Client: The target is the transcription/translation regulatory protein RfaH from a SAR86 cluster bacterium. How does my starting minibinder sit against it?

Target sequence: MVFSQANPQYITESTQAHVSPNRQWYVLYAKARQESLAQENLERQGFKVYLPKIAITRRRKGVLSSIIEPFFPRYLFVEFDRSCDNWAPIRSTRGVCGLVRFEGVPKAVPSALIDSLRSNEDSQKLQSVRNHSWDKGERVEIEQGPFTGYHCIFQAEKGKSRVSVLLNLIGNQTQTILNKQDLRIPQYA

Starting binder: MEEIIRSLAKEYIKYEKLFGKDFAFLGYMRIYRQIEALIPGLSDEEIEEILEKVRKKAEEIKRSQ

Predicted structure:
């Protein structure tokens, strides 16, 4: 079957409607703690899926540990074109409860939302922890590493994950680069 | 506590702008989870109280801008 091409003077020929791909992101509601399963199954079907994640730090008996969890528990995003793609299988995919709908219809998320989330990812594709901004000269306790229990003096940030500090070792102050996650984040009063 | 509430309020305002009214539930859930993680052992009622302080602080910040 051959589609007719329209020209500027299409009086004698039918005009072919051009359908532009209109791929947009939509919100999925997932079964509890099955967000990654839902992502895997949807990706196996050929859908583009975005599951923003974040590392959280927990302290138990003085030991810090890190777990990775969904940034929005039970929610993730899938990209498709509502007019062109076969999106009907999404709701029956293992791990998926369904598309989030407004008045019965899936609604596209603002593209700025997805762009903002992606731009806030670190090198491991995790949402950046909201970094506490220390003031220059602020006294900070070290909670991880060989200097655990010592205090240091904050000097400057060195990128997103590191800081420059003054550390007093054997009576001498030494400028040292530490990971932000090794420092205690002060509790606000 | 006041610095935590102010920080969360600024984040809440950011999500309000990005998510719009229809998707505001994402921002709400994100802030709720952060309170739960920052202060372990709170009841849902206690988390909701802090969330309300965050929301009020967000309104204060918006009015001063």
């Amino acid at each position: 079957m051959v589609f007719s091409q329209a020209n500027p003077q299409y009086i004698t020929e039918s005009t072919q409607a051009h359908v532009s791909p209109n791929r947009q992101w939509y919100v999925l509601y997932a079964k509890a703690r099955q967000e990654s399963l839902a992502q895997e199954n949807l990706e196996r079907q050929g859908f583009k899926v975005y599951l923003p994640k974040i590392a959280i730090t927990r302290r138990r008996k003085g030991v810090l540990s890190s777990i990775i969890e969904p940034f929005f528990p039970r929610y993730l995003f899938v990209e498709f074109d509502r007019s062109c793609d076969n999106w009907a299988p999404i709701r029956s995919t293992r791990g998926v409860c369904g598309l989030v709908r407004f008045e019965g219809v899936p609604k596209a998320v603002p593209s700025a939302l997805i762009d903002s989330l992606r731009s806030n990812e670190d090198s491991q594709k995790l949402q950046s922890v909201r970094n506490h901004s220390w003031d220059k000269g602020e006294r900070v306790e070290i909670e991880q590493g060989p200097f655990t229990g010592y205090h240091c003096i904050f000097q400057a940030e060195k990128g997103k994950s590191r800081v420059s500090v003054l550390l007093n070792l054997i009576g001498n102050q030494t400028q040292t680069i530490l990971n932000k996650q090794d420092l205690r984040i002060p509790q606000y009063a | 506590m006041e610095e935590i509430i102010r920080s969360l309020a600024k984040e809440y305002i950011k999500y309000e702008k990005l998510f719009g009214k229809d998707f505001a539930f994402l921002g709400y859930m994100r802030i709720y989870r952060q309170i739960e993680a920052l202060i372990p052992g709170l009841s849902d009622e206690e988390i909701e109280e802090i969330l309300e302080k965050v929301r009020k602080k967000a309104e204060e910040i918006k009015r001063s801008q």

Consultant: Every structure and outcome here is computed, and none is measured. The binder's first helix sets Tyr15 against target Phe71, Leu18 against Ala112 and Ser116, and Phe19 against Phe72 and Leu113. In the following loop, Asp22 forms a salt bridge with target Lys107, and Phe23 lies in a largely nonpolar pocket. From the second helix, Phe25, Leu26 and Arg30 meet the target's aromatic stretch from Phe71 to Phe77, while Arg33 pairs with target Glu69. The best design so far is our baseline for each round.

Client: What happens with isoleucine in place of Leu26, in the second helix?

Consultant: That is a poorer predicted binder. Leucine touches target Phe72, Tyr75 and Phe77, and isoleucine trades Tyr75 for Leu113. As the binder resettles, its Met29 and Arg33 gain contacts, but its Phe19 and Arg30 lose target Phe72. Branching nearer the backbone may suit these rings less well.

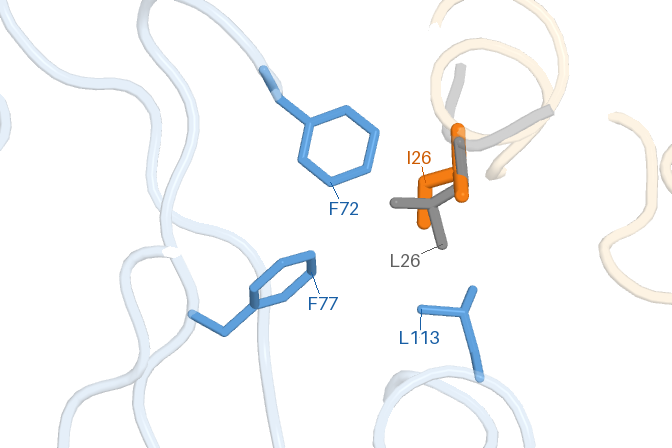
Isoleucine in place of Leu26 near target Phe72, Phe77 and Leu113, with the old side chain gray, the new one orange and target residues blue. These views use one predicted model apiece and draw its polar contacts as dashes; the text counts only contacts that most of the models share.

Client: And isoleucine in place of Arg33, further along that helix?

Consultant: The modelled interface is about as good as before. The salt bridge to target Glu69 goes, but isoleucine meets target Pro73, and a shift brings binder Met29 against target Phe72. Nonpolar contact may make up for the charge pair.

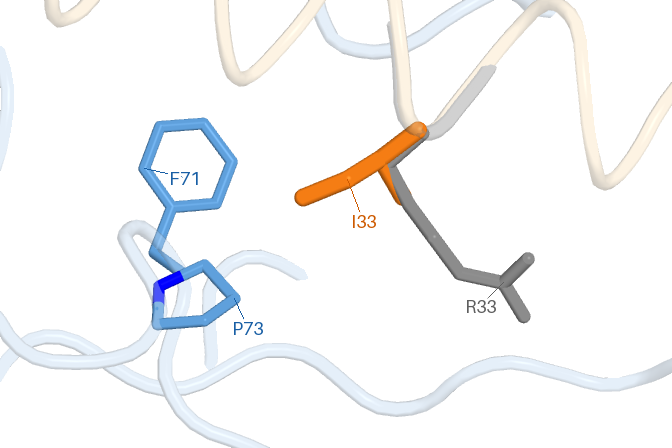
Isoleucine in place of Arg33, with target Phe71 and Pro73.

Client: What about phenylalanine in place of Ile4, early in the first helix?

Consultant: The mutation is computed to be neutral. Isoleucine has no lasting contact with the target, and the larger ring only grazes target Tyr188, probably too lightly to matter.

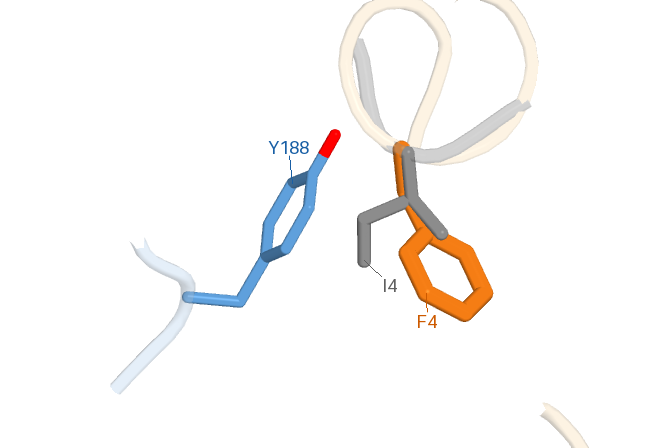
Phenylalanine in place of Ile4, with target Tyr188.

Client: How does methionine in place of Phe23 fare in the loop?

Consultant: It is computed to be unfavorable. Phenylalanine reaches target Val27, Phe102 and the run from Lys107 to Pro110. Methionine keeps part of that run and adds Leu113, but loses Val27, Phe102 and Ala108. A slim, flexible chain seems to fill the pocket less well than a broad ring.

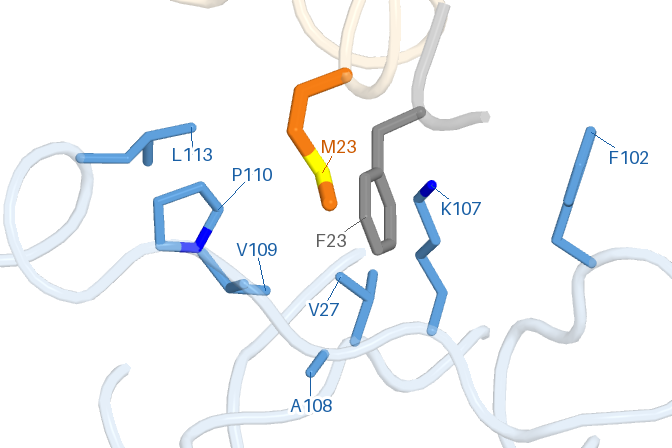
Methionine in place of Phe23, with target Val27, Phe102, Lys107 to Pro110 and Leu113.

Client: Suppose we put alanine in place of Ser7, in the first helix.

Consultant: Predicted binding is essentially unchanged. Neither side chain holds a contact with the target. The binder moves and its Leu38 finds target Leu169, with no evident benefit.

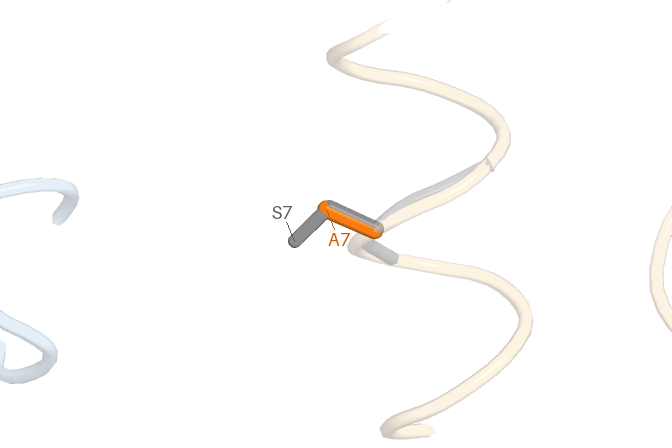
Alanine in place of Ser7, with no target residue near enough to draw.

Client: What does aspartate in place of Leu26 do?

Consultant: The modelled interface deteriorates sharply. Leucine lies among target Phe72, Tyr75 and Phe77, whereas with aspartate the binder has no reliable placement. Burying a negative charge among those rings, away from water, would probably be costly.

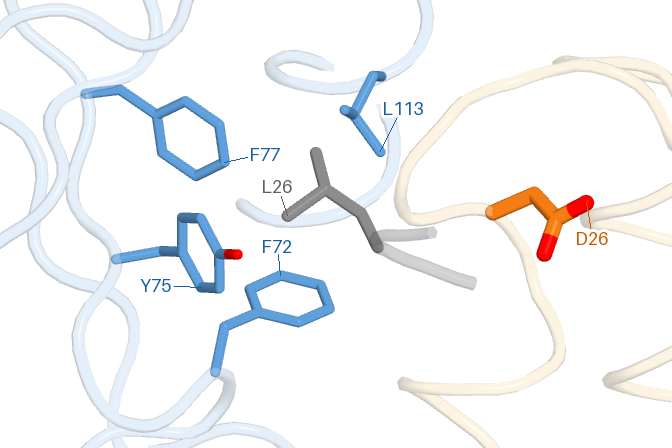
Aspartate in place of Leu26, with target Phe72, Tyr75, Phe77 and Leu113.

Client: And glutamate in place of Ser7?

Consultant: That is computed to make little difference. The binder shifts, and the longer side chain just brushes target Asn172 and Gln173. Serine, alanine and glutamate fare alike, suggesting a position outside the main interface.

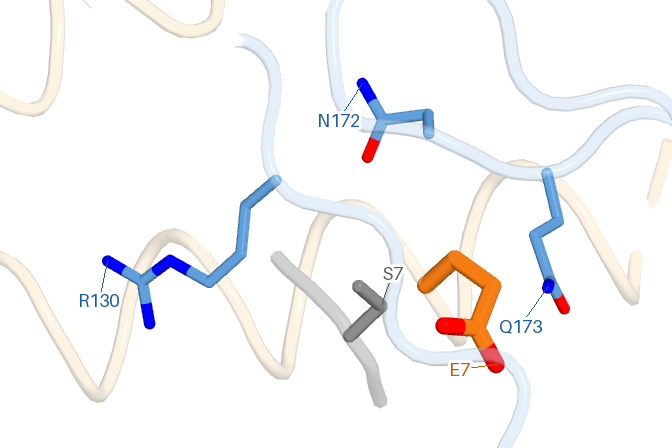
Glutamate in place of Ser7, with target Arg130, Asn172 and Gln173.

Client: What about glycine in place of Phe23?

Consultant: It gives a far poorer predicted binder, whose position on the target is uncertain. Glycine has no side chain to offer target Val27, Phe102 or Val109, so the pocket presumably goes unfilled. The loop may also become more flexible.

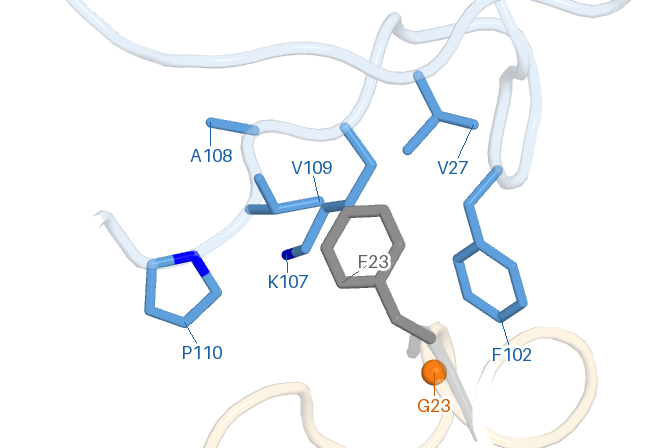
Glycine in place of Phe23, with target Val27, Phe102 and Lys107 to Pro110.

Client: How about glutamine in place of Leu26?

Consultant: This is computed to be strongly unfavorable, and no dependable arrangement of the complex emerges. Glutamine is uncharged, so charge alone is unlikely to explain the aspartate result. The target's aromatic patch appears to disfavor polar groups more generally.

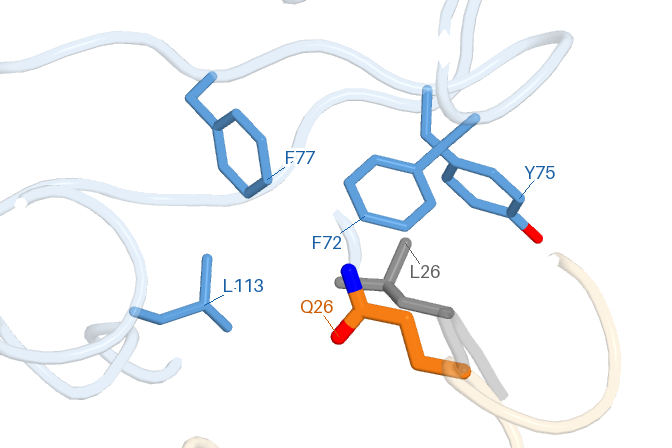
Glutamine in place of Leu26, with target Phe72, Tyr75, Phe77 and Leu113.

Client: And glutamine in place of Arg33?

Consultant: The modelled interface holds level. With the binder slightly repositioned, the salt bridge gives way to hydrogen bonds with target Glu69 and the backbone of Pro70, plus contact with Ile56 and Pro73. As with isoleucine, the positive charge looks dispensable. The starting design remains the baseline.

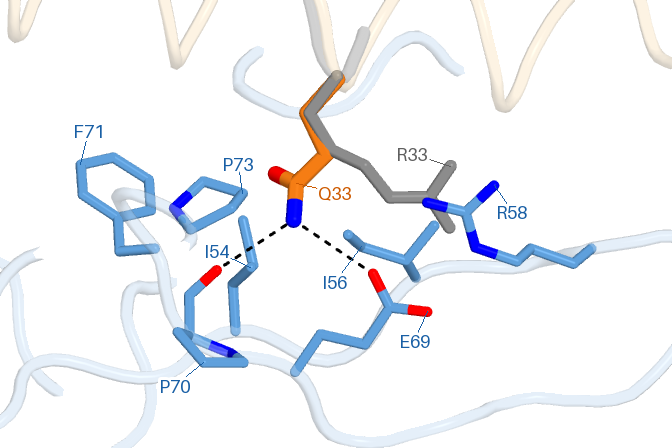
Glutamine in place of Arg33, with target Ile56, Glu69, Pro70, Pro73 and their neighbors.

Client: What comes of tyrosine in place of Leu18, in the first helix?

Consultant: The modelled interface improves, and this becomes the baseline. Leucine touches target Ala112 and Ser116, while tyrosine lies against Ala112 and Leu113, perhaps covering that helix's nonpolar face better. The binder also moves: its Met29 reaches target Phe72, and its Arg33 meets Ile56 and hydrogen bonds to the Pro70 backbone. Binder Phe19 loses target Phe72, and binder Leu26 loses Tyr75, so the effect extends beyond the new ring.

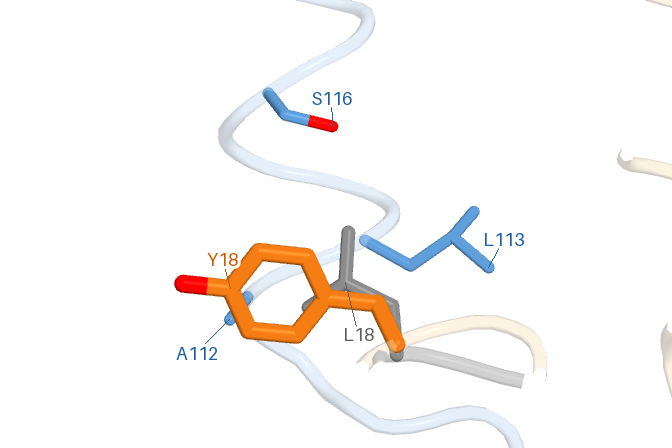
Tyrosine in place of Leu18, with target Ala112, Leu113 and Ser116.

Client: With Tyr18 kept, what about asparagine in place of Phe23?

Consultant: That is a much poorer predicted binder, with no trustworthy position on the target. A short polar amide seems a weak substitute for the ring's contact with target Val27, Phe102 and Val109.

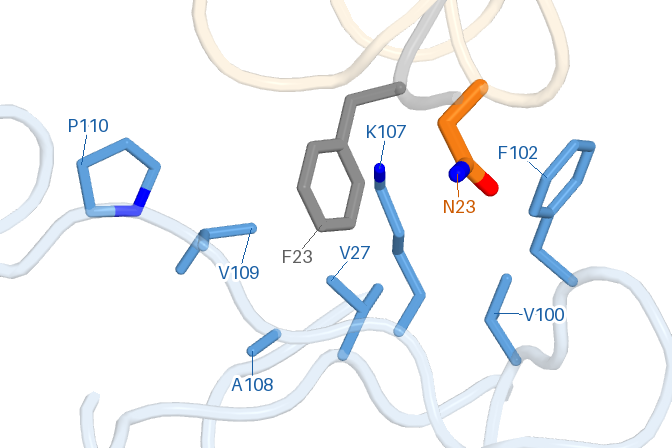
Asparagine in place of Phe23, with target Val27, Val100, Phe102 and Lys107 to Pro110.

Client: And threonine in place of Glu36, late in the second helix?

Consultant: The modelled interface deteriorates badly. In this baseline, glutamate forms a salt bridge with target Arg58, while threonine makes no stable contact. The binder shifts, and its Tyr18, Arg30 and Arg33 lose target Leu113, Phe72 and Ile56, respectively. The charge pair may hold this end in position, though threonine is also less suited to a helix.

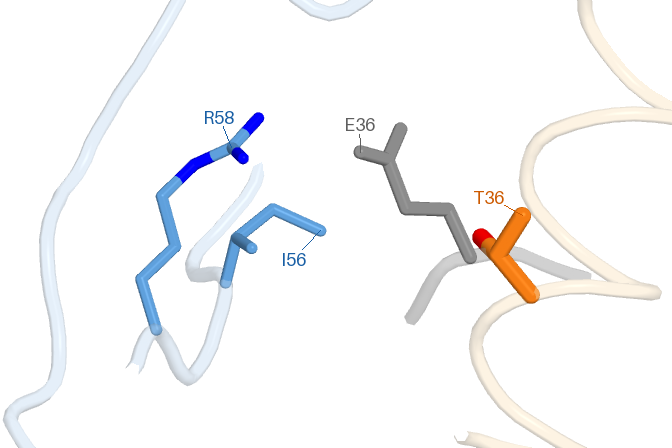
Threonine in place of Glu36, with target Ile56 and Arg58.

Client: What does methionine in place of Gln34 do, in the same helix?

Consultant: It is computed to be favorable, so it joins Tyr18 in the baseline. Glutamine only skims target Phe71 and Ser128. After some movement of the binder, methionine rests against Phe71. It has similar reach but is nonpolar, which plausibly suits an aromatic neighbor.

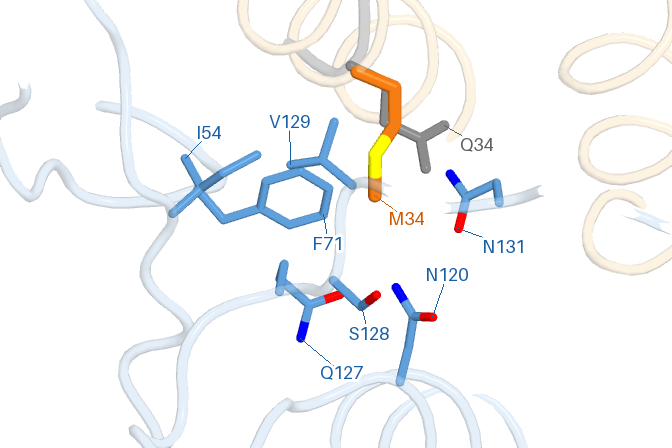
Methionine in place of Gln34, with target Phe71, Ser128, Val129 and their neighbors.

Client: How does proline in place of Glu36 turn out?

Consultant: It makes a far poorer predicted binder. Glutamate now touches target Ile56 as well as pairing with Arg58, and proline merely grazes Ile56 and Thr57. Binder Asp44 takes up Arg58 in the altered arrangement, but binder Tyr18, Ala37 and Pro40 lose contacts. Both replacements remove the acid and disfavor a helix, so those explanations cannot be separated.

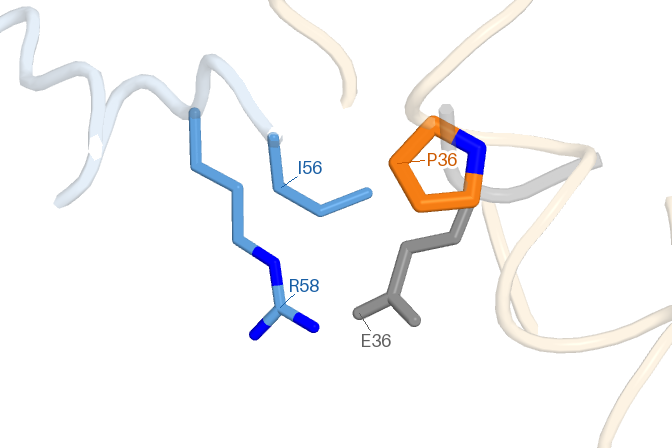
Proline in place of Glu36, with target Ile56 and Arg58.

Client: What about arginine in place of Phe23?

Consultant: The mutation is computed to be highly unfavorable, leaving the binder's placement unresolved. Arginine is large, but it would bring a positive charge into a mostly nonpolar pocket beside target Lys107. Size alone apparently cannot stand in for the ring.

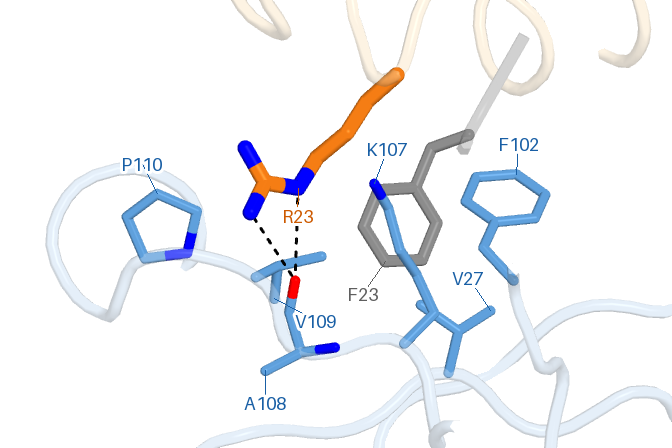
Arginine in place of Phe23, with target Val27, Phe102 and Lys107 to Pro110.

Client: And tyrosine in place of Arg30, in the second helix?

Consultant: This is a better predicted binder, and it carries forward with Tyr18 and Met34. Tyrosine keeps arginine's contacts with target Phe71 and Phe72 and adds Leu117, a setting that probably suits a ring better than a charge. The binder resettles, and its Tyr15 gains target Leu113, Leu117 and a hydrogen bond to Ser116. Contacts with target Ala108, Phe77 and Val129 are lost elsewhere.

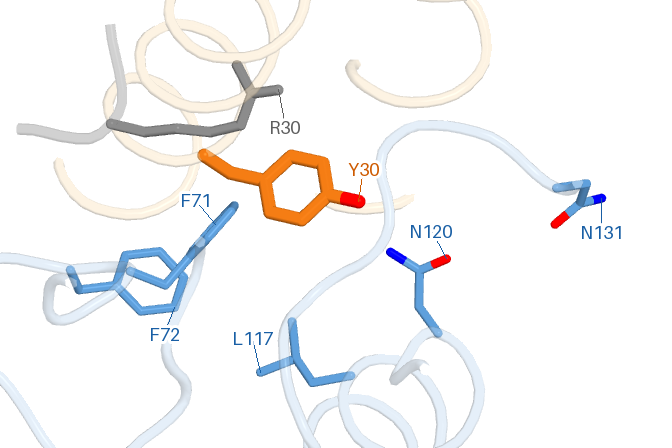
Tyrosine in place of Arg30, with target Phe71, Phe72, Leu117 and their neighbors.

Client: On this baseline, what does isoleucine in place of Leu26 do?

Consultant: The modelled interface deteriorates steeply, a larger drop than this mutation causes in the starting design. Leucine touches target Val27, Phe72 and Tyr75, while isoleucine keeps only Phe72 and adds Leu113. The binder shifts and its Phe23 and Phe25 gain contacts, but its Tyr15 loses target Leu113, Leu117 and the Ser116 hydrogen bond. Losing those newer contacts may explain the greater cost.

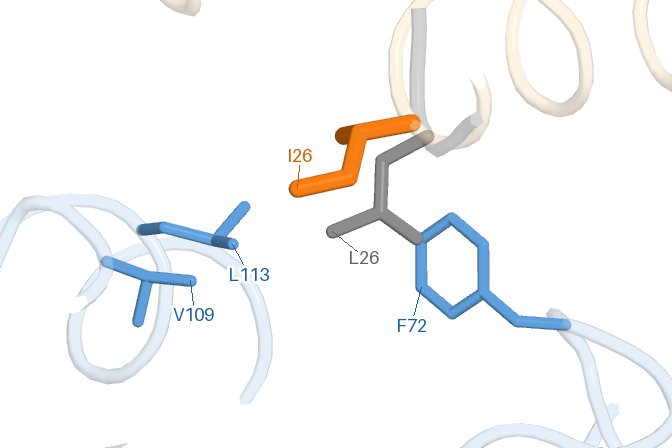
Isoleucine in place of Leu26, with target Phe72, Val109 and Leu113.

Client: Which design is best overall?

Consultant: The one with tyrosine in place of Leu18, tyrosine in place of Arg30 and methionine in place of Gln34. It is a far better predicted binder than the start, and its interface is modelled with confidence.

Final binder: MEEIIRSLAKEYIKYEKYFGKDFAFLGYMYIYRMIEALIPGLSDEEIEEILEKVRKKAEEIKRSQ

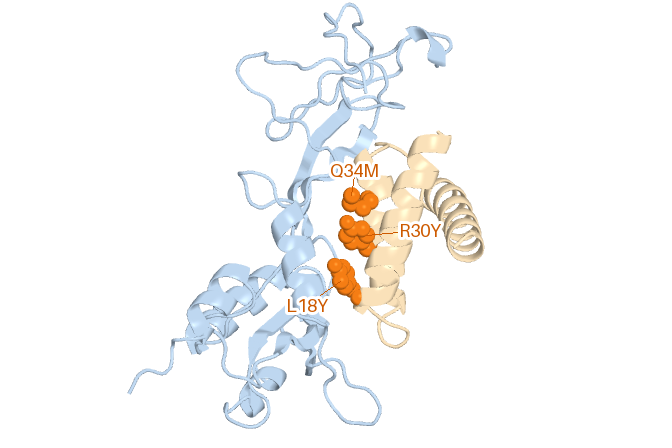
The whole final complex, with the target pale blue, the binder pale orange and the side chains that differ from the start as orange spheres.

Client: So what does this target want from a binder?

Consultant: The predictions favor a nonpolar, ring-rich center. Binder Phe23 fills the pocket at target Val27, Phe102 and Val109, and binder Leu26 fits against target Phe72 and Tyr75. Around them, the preferred residues are Tyr18 along the target's Ala112 to Ser116 helix, Tyr30 between target Phe71, Phe72 and Leu117, and Met34 against target Phe71. At the edge, binder position 36 does best with glutamate, which suits a helix and pairs with target Arg58.

Binder Tyr15, Phe19 and Asp22 also contact the target, though no mutation tests them. Position 33 accepts arginine, glutamine or isoleucine in the starting design, and positions 4 and 7 seem to matter little. The predictions argue against polar or charged residues at 23 and 26, glycine at 23, and threonine or proline at 36. They also disfavor methionine at 23 and isoleucine at 26, which suggests that a side chain there needs the right shape as well as being nonpolar.